Substitutions in a minibinder against GrpE

One arginine on a helix of the target, the Microgenomates group protein GrpE, sits among leucine, glutamine, tyrosine and aspartate side chains of a 69-residue helical minibinder. Everything said here about structures and binding comes from computational prediction, not measurement.

Target sequence: MSKTKPIPNLDQSVKIAELEDKLKRSLADYINLQNRIEREKESFVFLITVSIIAKLLEALDDFELAQSHLQDKGLEMAITKFKSTLSSFGLTPIDALGKDFDPATMECLEAASGAKNKVLSIRKAGYLLNNQCLRPAGVVVGQDLDTKSNTQPS

Starting binder: MALVAAIVRKAAETMNDNALRVSLRHLRRLIRQYEEDVANGIPGAREDLRVTRELYRDLREQRRRVRAQ

The two are predicted to dock like this:
């Protein structure tokens, strides 16, 4: 075979490369658009969920207050089921009792005599929604046990 | 993003302080993401950033009104 294979026209090779680059950019733009749409959807769902759950927590507070006075077994069962339903949306209680005070998840409502910087009691329940602090726990924090009549030997 | 922002503004009219605080924190994170997208030349990111900043401003004002009550 004495003929060499024809080399493609250089103008055609440049056009092919340009079209391939344009295709790559279009695919990248499509992926970026899909990522933006997904982010927007996730953000919308989160913001609407936050709006609804935050108001339902006010109702839960009222139910728990009523139960603290009534001590009714039927109401306790209803409250427990309501909390379970809220948990299915990603709501979890903040476990503050006995822990060090943490301003990221807690609000100090009152200081009292007790172990320094420890949560002595929870005055208002706090909650996380999908690991974000939706409502801080309203807590009573211990202040300086050593200066507040601590006379017990170690 | 404009349609989502309109719906969120409507919902914000009934949000309590905790919901507004969490929403503003979320929008601040989203603004940072869109700022990065703009810097990287992502198509449409400038409009998303503008709309999100306006939404943030509106919810911040709504929170100020709620806290004044």
């Amino acid at each position: 075979m004495s003929k060499t294979k024809p080399i493609p026209n250089l103008d055609q090779s440049v056009k092919i490369a340009e079209l391939e680059d344009k295709l790559k950019r279009s695919l990248a733009d499509y992926i970026n658009l899909q990522n933006r749409i997904e982010r927007e959807k996730e953000s919308f769902v989160f913001l609407i969920t936050v709006s609804i759950i935050a108001k339902l927590l006010e109702a839960l507070d009222d139910f728990e207050l009523a139960q603290s006075h009534l001590q009714d077994k039927g109401l306790e069962m209803a409250i427990t089921k309501f909390k379970s339903t809220l948990s299915s949306f990603g709501l979890t209680p903040i476990d503050a009792l006995g822990k060090d005070f943490d301003p990221a998840t807690m609000e100090c409502l009152e200081a009292a005599s007790g172990a320094k910087n420890k949560v002595l009691s929870i005055r208002k329940a706090g909650y996380l929604l999908n690991n974000q602090c939706l409502r801080p726990a309203g807590v009573v924090v211990g202040q300086d046990l050593d200066t507040k009549s601590n006379t017990q030997p170690s | 993003m404009a349609l989502v922002a309109a719906i969120v503004r409507k919902a914000a009219e009934t949000m309590n302080d905790n919901a507004l605080r969490v929403s503003l924190r979320h929008l601040r994170r989203l603004i940072r993401q869109y700022e990065e997208d703009v810097a990287n030349g992502i198509p449409g990111a400038r409009e998303d950033l503008r709309v999100t900043r306006e939404l943030y401003r509106d919810l911040r004002e709504q929170r100020r009104r709620v806290r004044a009550q």

That arginine is the target's Arg39, a turn away from Arg36. Further along lies a nonpolar stretch including Phe44, Phe46, Leu47 and Val50, and a neighboring strand contributes Leu134. Each round alters the binder and is compared with the current lead, initially the starting design.

Had the binder carried A45W, would it hold the target more firmly? No, less firmly, by prediction. Ala45, in the binder's third helix, only grazes the target's Arg36. Tryptophan lies against both Arg36 and Arg39, but binder Arg21 loses its hydrogen bond to the target's Cys133 backbone, and binder Pro43 loses its backbone bond to Arg36. The large ring may shift the binder out of position.

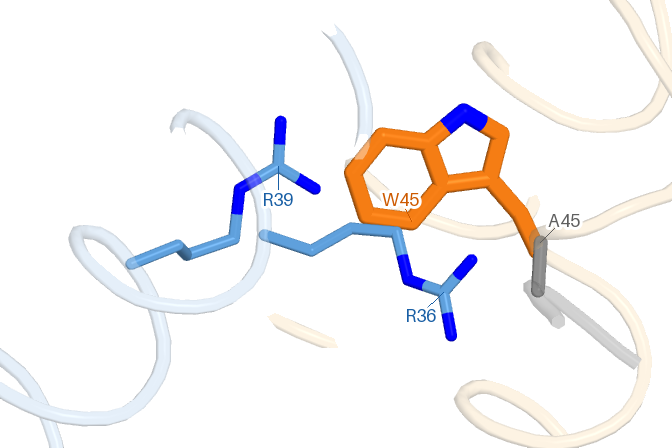
A45W beside target Arg36 and Arg39, with the old side chain gray, the new one orange and target residues blue. The close-ups each come from a single predicted structure, whose polar contacts are dashed; the text follows the consensus of the predictions, so the two can differ.

Does Y34K disrupt the binder's association with the target? Yes, predicted association is severely disrupted. Tyr34, in the second helix, rests against the target's Arg39, whereas the lysine variant cannot be reliably placed. Losing the ring and bringing a positive charge near two arginines probably both hurt.

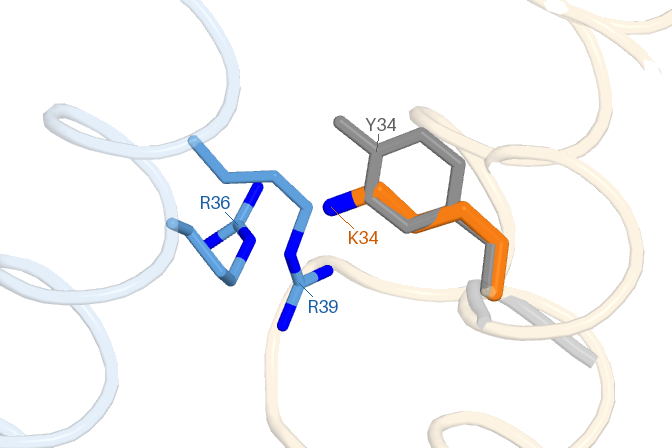
Y34K, overlaid on the earlier pose, near target Arg36 and Arg39.

What is the binding outcome of I7G/Q33E? Predicted binding improves, and this becomes the current lead. In the second helix, Gln33 simply touches the target's Arg39, while glutamate forms a salt bridge with it. In the first helix, replacing Ile7 with glycine gives up most contact with the target's Phe44, which binder Val8 now meets. The charge pairing is an attractive explanation, but neither substitution is tested alone.

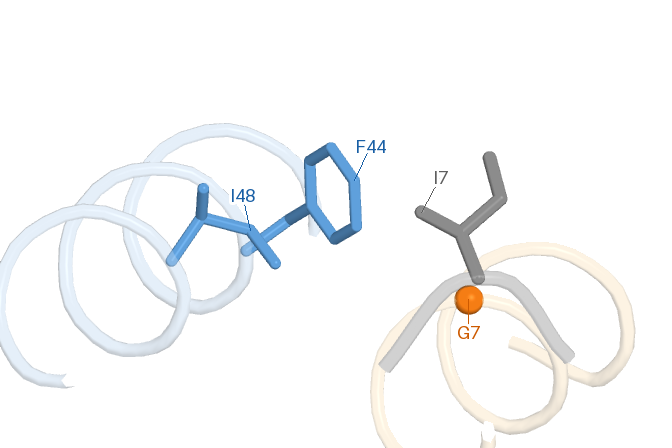
I7G near target Phe44 and Ile48.

How does M15L/R25K affect binding strength? Predicted strength falls sharply. Leucine touches the target's Ser51 just as Met15 does from its loop. Binder Arg25, in the second helix, only brushes the target's Gln132, and lysine makes no lasting contact. These small differences do not explain so large a loss.

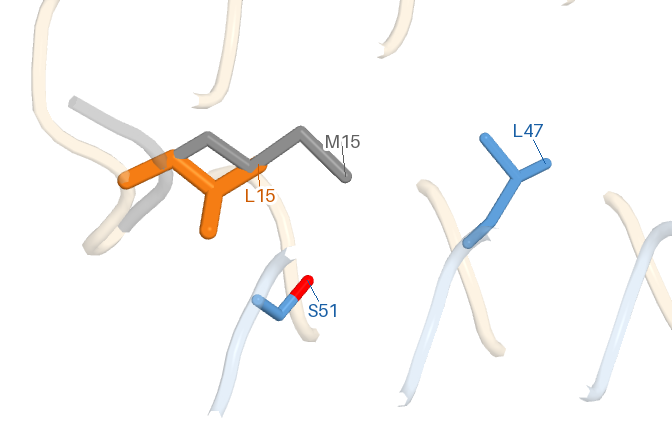
M15L near target Leu47 and Ser51.

True or false: does S23G/P43E strengthen binding? False; predicted binding is essentially unchanged, and the current lead stays. Ser23, in the second helix, skims the target's Leu47 and Val50, and glycine still skims Leu47. Pro43, in the third helix, has slight contact with the target's Asp29, Asn32 and Arg36. Glutamate there sits near the like charge of Asp29, with no evident net cost for the pair.

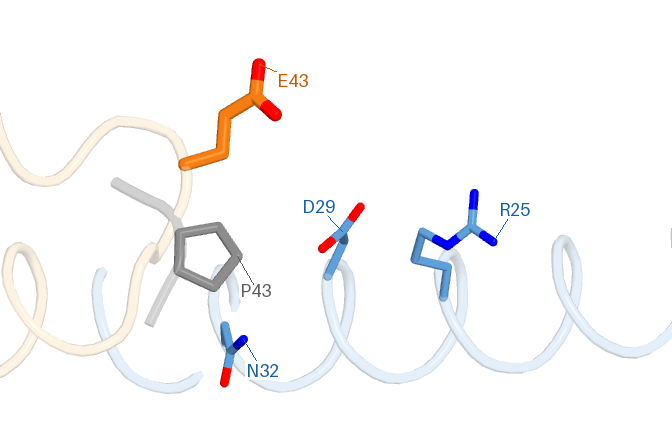
P43E near the target's Arg25, Asp29 and Asn32.

With N16L/D37Y, would the binder grip more firmly? No, it is predicted to grip far less firmly. The binder's loop residue Asn16 hydrogen-bonds to the target's Glu58, and Asp37 in the second helix forms a salt bridge with Arg39. Leucine and tyrosine cannot reproduce these interactions, and no dependable complex emerges. Either loss could be responsible.

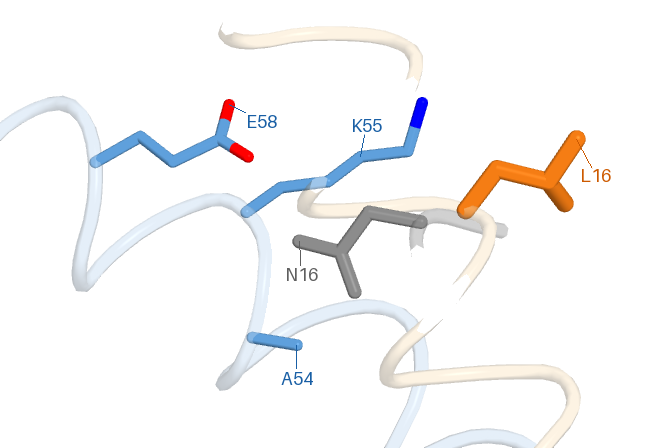
N16L, overlaid on the earlier pose, near target Ala54, Lys55 and Glu58.

Does M1I/Y34H disrupt association? Yes, the modelled association is much weaker. Isoleucine at the binder's tip still touches the target's Glu40 but lacks the backbone hydrogen bond that Met1 makes to it. Histidine gives up Tyr34's contact with Arg39 and only grazes Glu40, while binder Leu30 also leaves Arg39. Together with Y34K, this suggests the tyrosine matters, although M1I may contribute.

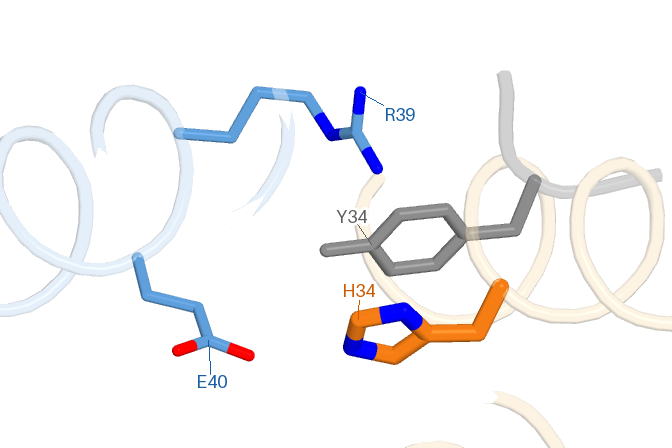
Y34H near target Arg39 and Glu40.

What binding outcome follows from I42D? Binding is predicted to improve, and the substitution joins I7G/Q33E in the current lead. Ile42, in the loop before the third helix, touches the target's Asn32. Aspartate keeps that contact and adds a salt bridge to Arg36, which binder Tyr34 now also leans against. This lone substitution earns the credit, probably because a carboxylate suits the positively charged surroundings better than a hydrocarbon does.

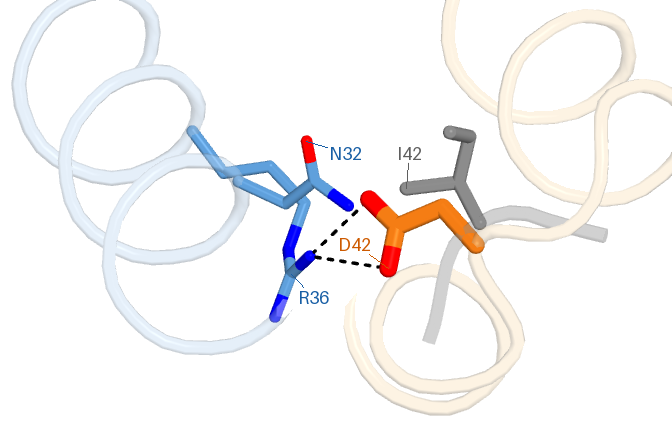
I42D beside target Asn32 and Arg36.

What impact does R25F have on binding strength? Computed strength is about the same, so it is not kept. Binder Arg25 has no persistent target contact in the current lead, and phenylalanine merely brushes the target's Gln132. Binder Asn16 loses its hydrogen bond to the target's Ala54 backbone without an evident net penalty. Position 25 seems peripheral.

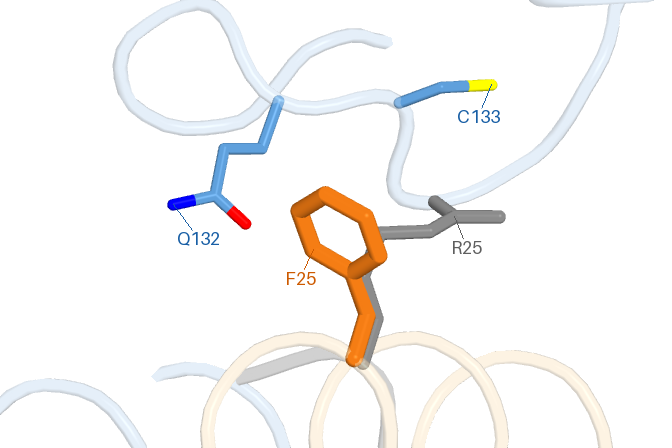
R25F near target Gln132 and Cys133.

True or false: does G7M/N16K strengthen binding? False; predicted binding is far weaker. Binder Gly7 lies lightly against the target's Phe44 and Ile48, while Asn16 hydrogen-bonds to Glu58 and the Ala54 backbone. With methionine and lysine, the binder finds no convincing position. Lysine could in principle pair with Glu58, but may be too long and too near the target's Lys55. Methionine's share is unknown.

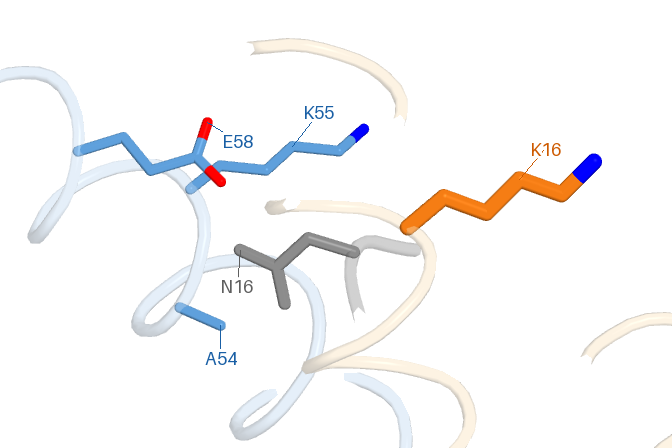
N16K, overlaid on the earlier pose, near target Ala54, Lys55 and Glu58.

Would N18Q/A19L give a firmer hold? No, a much looser one is predicted. Early in the second helix, Asn18 rests on the target's Arg135 and Ala19 on Val50. Both replacements are larger, and the variant's placement is too uncertain to describe new contacts. Crowding is a plausible cause.

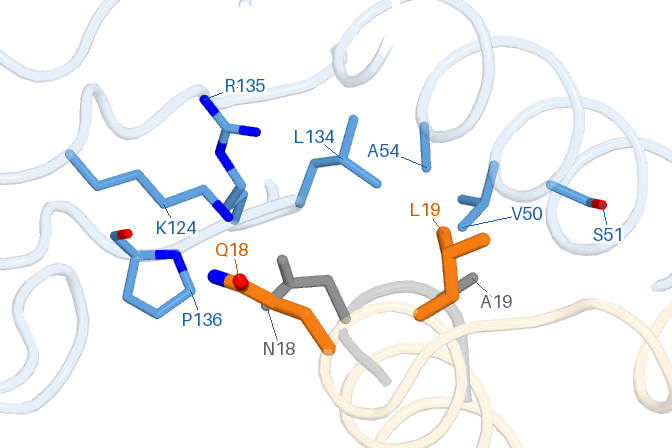
N18Q/A19L near target residues including Val50, Leu134 and Arg135.

Is association disrupted by A19V/A45L? Yes, heavily, according to the prediction. Valine keeps Ala19's contact with the target's Val50 and adds Ser51, while leucine meets Arg36 more fully than Ala45 does. Yet binder Val8 leaves Phe44, Tyr34 leaves Arg36, and Asn16 loses its bond to the Ala54 backbone. As with A45W, added bulk seems to buy local contact at the expense of overall fit, though the blame cannot be divided.

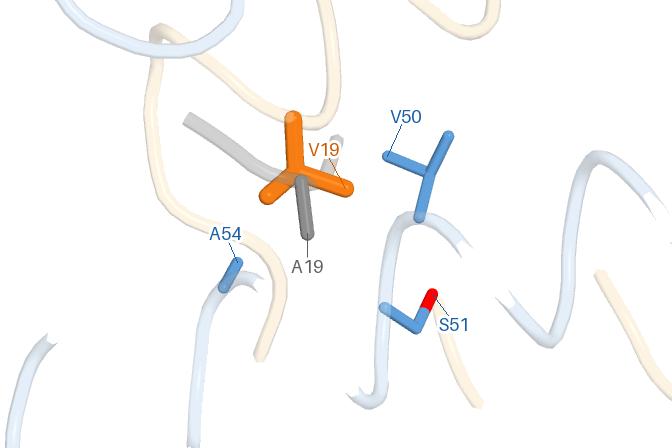
A19V near target Val50, Ser51 and Ala54.

How does binding fare with E33D/D42S? Predicted binding is impaired. Aspartate at binder position 33 still touches the target's Arg39 but loses the salt bridge, presumably for lack of reach. Serine at 42 loses the bridge to Arg36 and only skims that residue and Asn32. Binder Pro43 gains contact with Asp29 and a backbone bond to Arg36, while Gly44 loses its own. The result fits a role for the salt bridges without separating them.

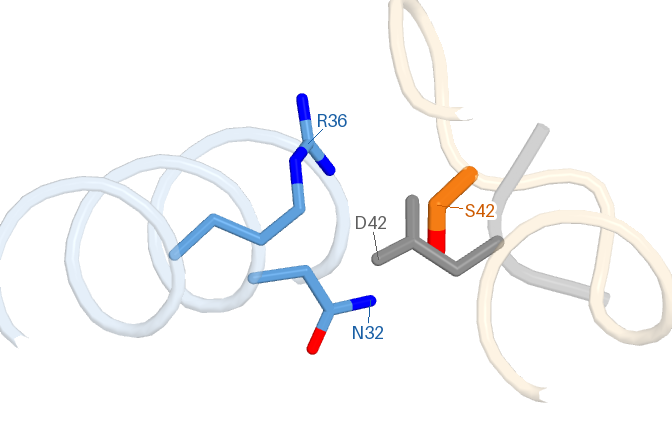
D42S near target Asn32 and Arg36.

What does V22L do to binding strength? Predicted strength is essentially unaffected, and valine stays. From the second helix, Val22 nestles against the target's Phe46, Val50 and Leu134. Leucine keeps these contacts and also reaches Gln132, so the patch appears to accommodate a slightly larger side chain without rewarding it.

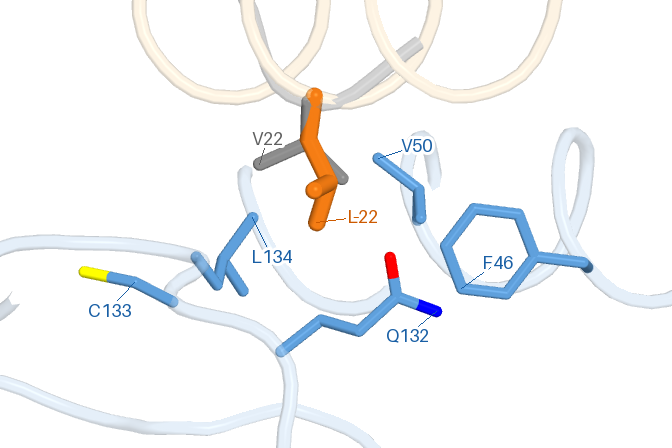
V22L among target Phe46, Val50, Gln132 and Leu134.

True or false: does T14V strengthen binding? False; modelled binding hardly changes, and threonine stays. Thr14, in the first helix, hydrogen-bonds to the target's Lys55. Valine has a similar shape but no hydroxyl, and only grazes Lys55 and Ser51. The bond seems dispensable, perhaps because water can satisfy the lysine instead.

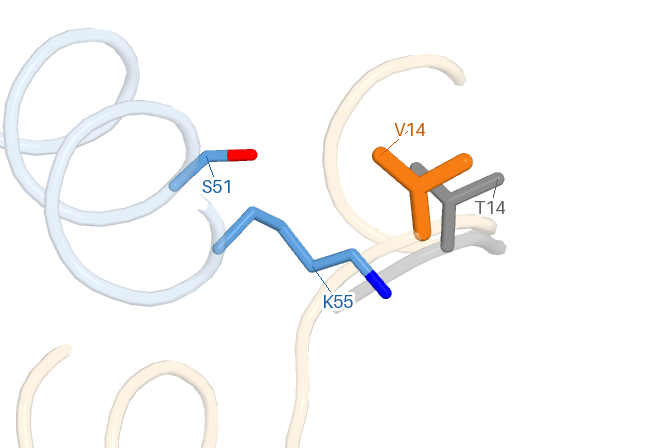
T14V near target Ser51 and Lys55.

Had the binder carried T14Y/L30H, would it hold on more firmly? No, less firmly, in the model. Tyrosine loses Thr14's hydrogen bond to the target's Lys55, while histidine in the second helix keeps Leu30's contact with Arg39. Binder Met1 and Gly44 lose their backbone bonds to Glu40 and Arg36, respectively. Since T14V is tolerated, tyrosine's bulk or histidine's polarity is a likelier cause than the missing Lys55 bond.

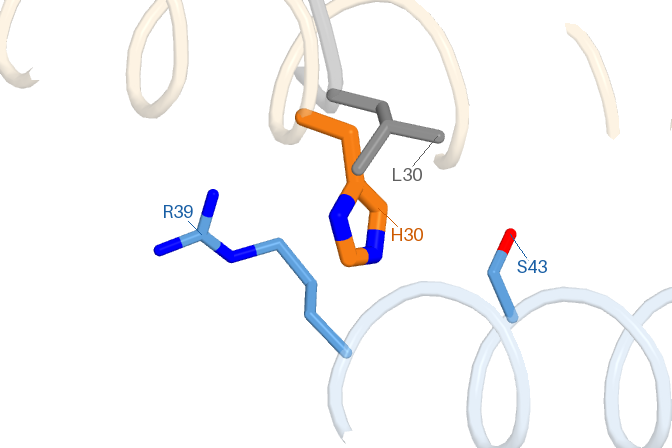
L30H near target Arg39 and Ser43.

The best design overall carries I7G/Q33E/I42D. It is predicted to bind far better than the starting design, with a confidently modelled interface.

Final binder: MALVAAGVRKAAETMNDNALRVSLRHLRRLIREYEEDVANGDPGAREDLRVTRELYRDLREQRRRVRAQ

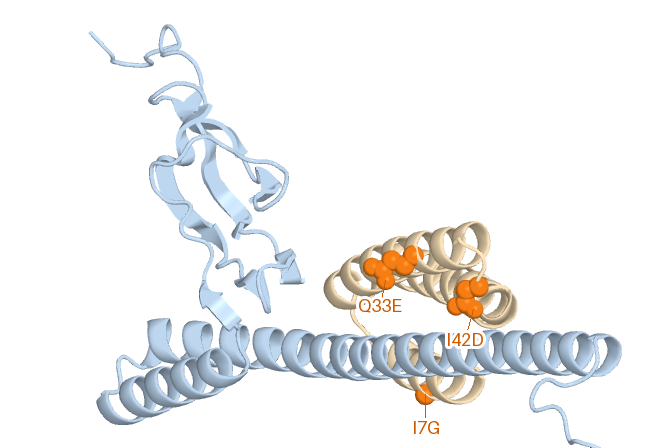
The final complex, with the target pale blue, the binder pale orange and side chains that differ from the start as orange spheres.

For this target, the predictions favor acidic side chains around its Arg36 and Arg39. Binder Asp42 and Asp48 pair with Arg36, and Glu33 and Asp37 with Arg39, while Tyr34 lies against both and Leu30 against Arg39. The evidence is cleanest for aspartate at 42 and tyrosine at 34, and lysine at 34 is best avoided.

Along the target's nonpolar stretch, the favored design uses compact side chains: binder Val4 and Val8 at Phe44, Ala19 at Val50, and valine or leucine at 22 against Phe46, Val50 and Leu134. Binder His26, never varied, hydrogen-bonds to the target's Ser43 and touches Phe46 and Leu47. Binder Asn16, bonded to Glu58 and the Ala54 backbone, looks worth keeping, though it is only replaced in paired substitutions.

The predictions discourage added bulk at binder position 45 and, less certainly, at 19. Positions 14 and 25 tolerate some change, but offer no predicted gain from the side chains tried.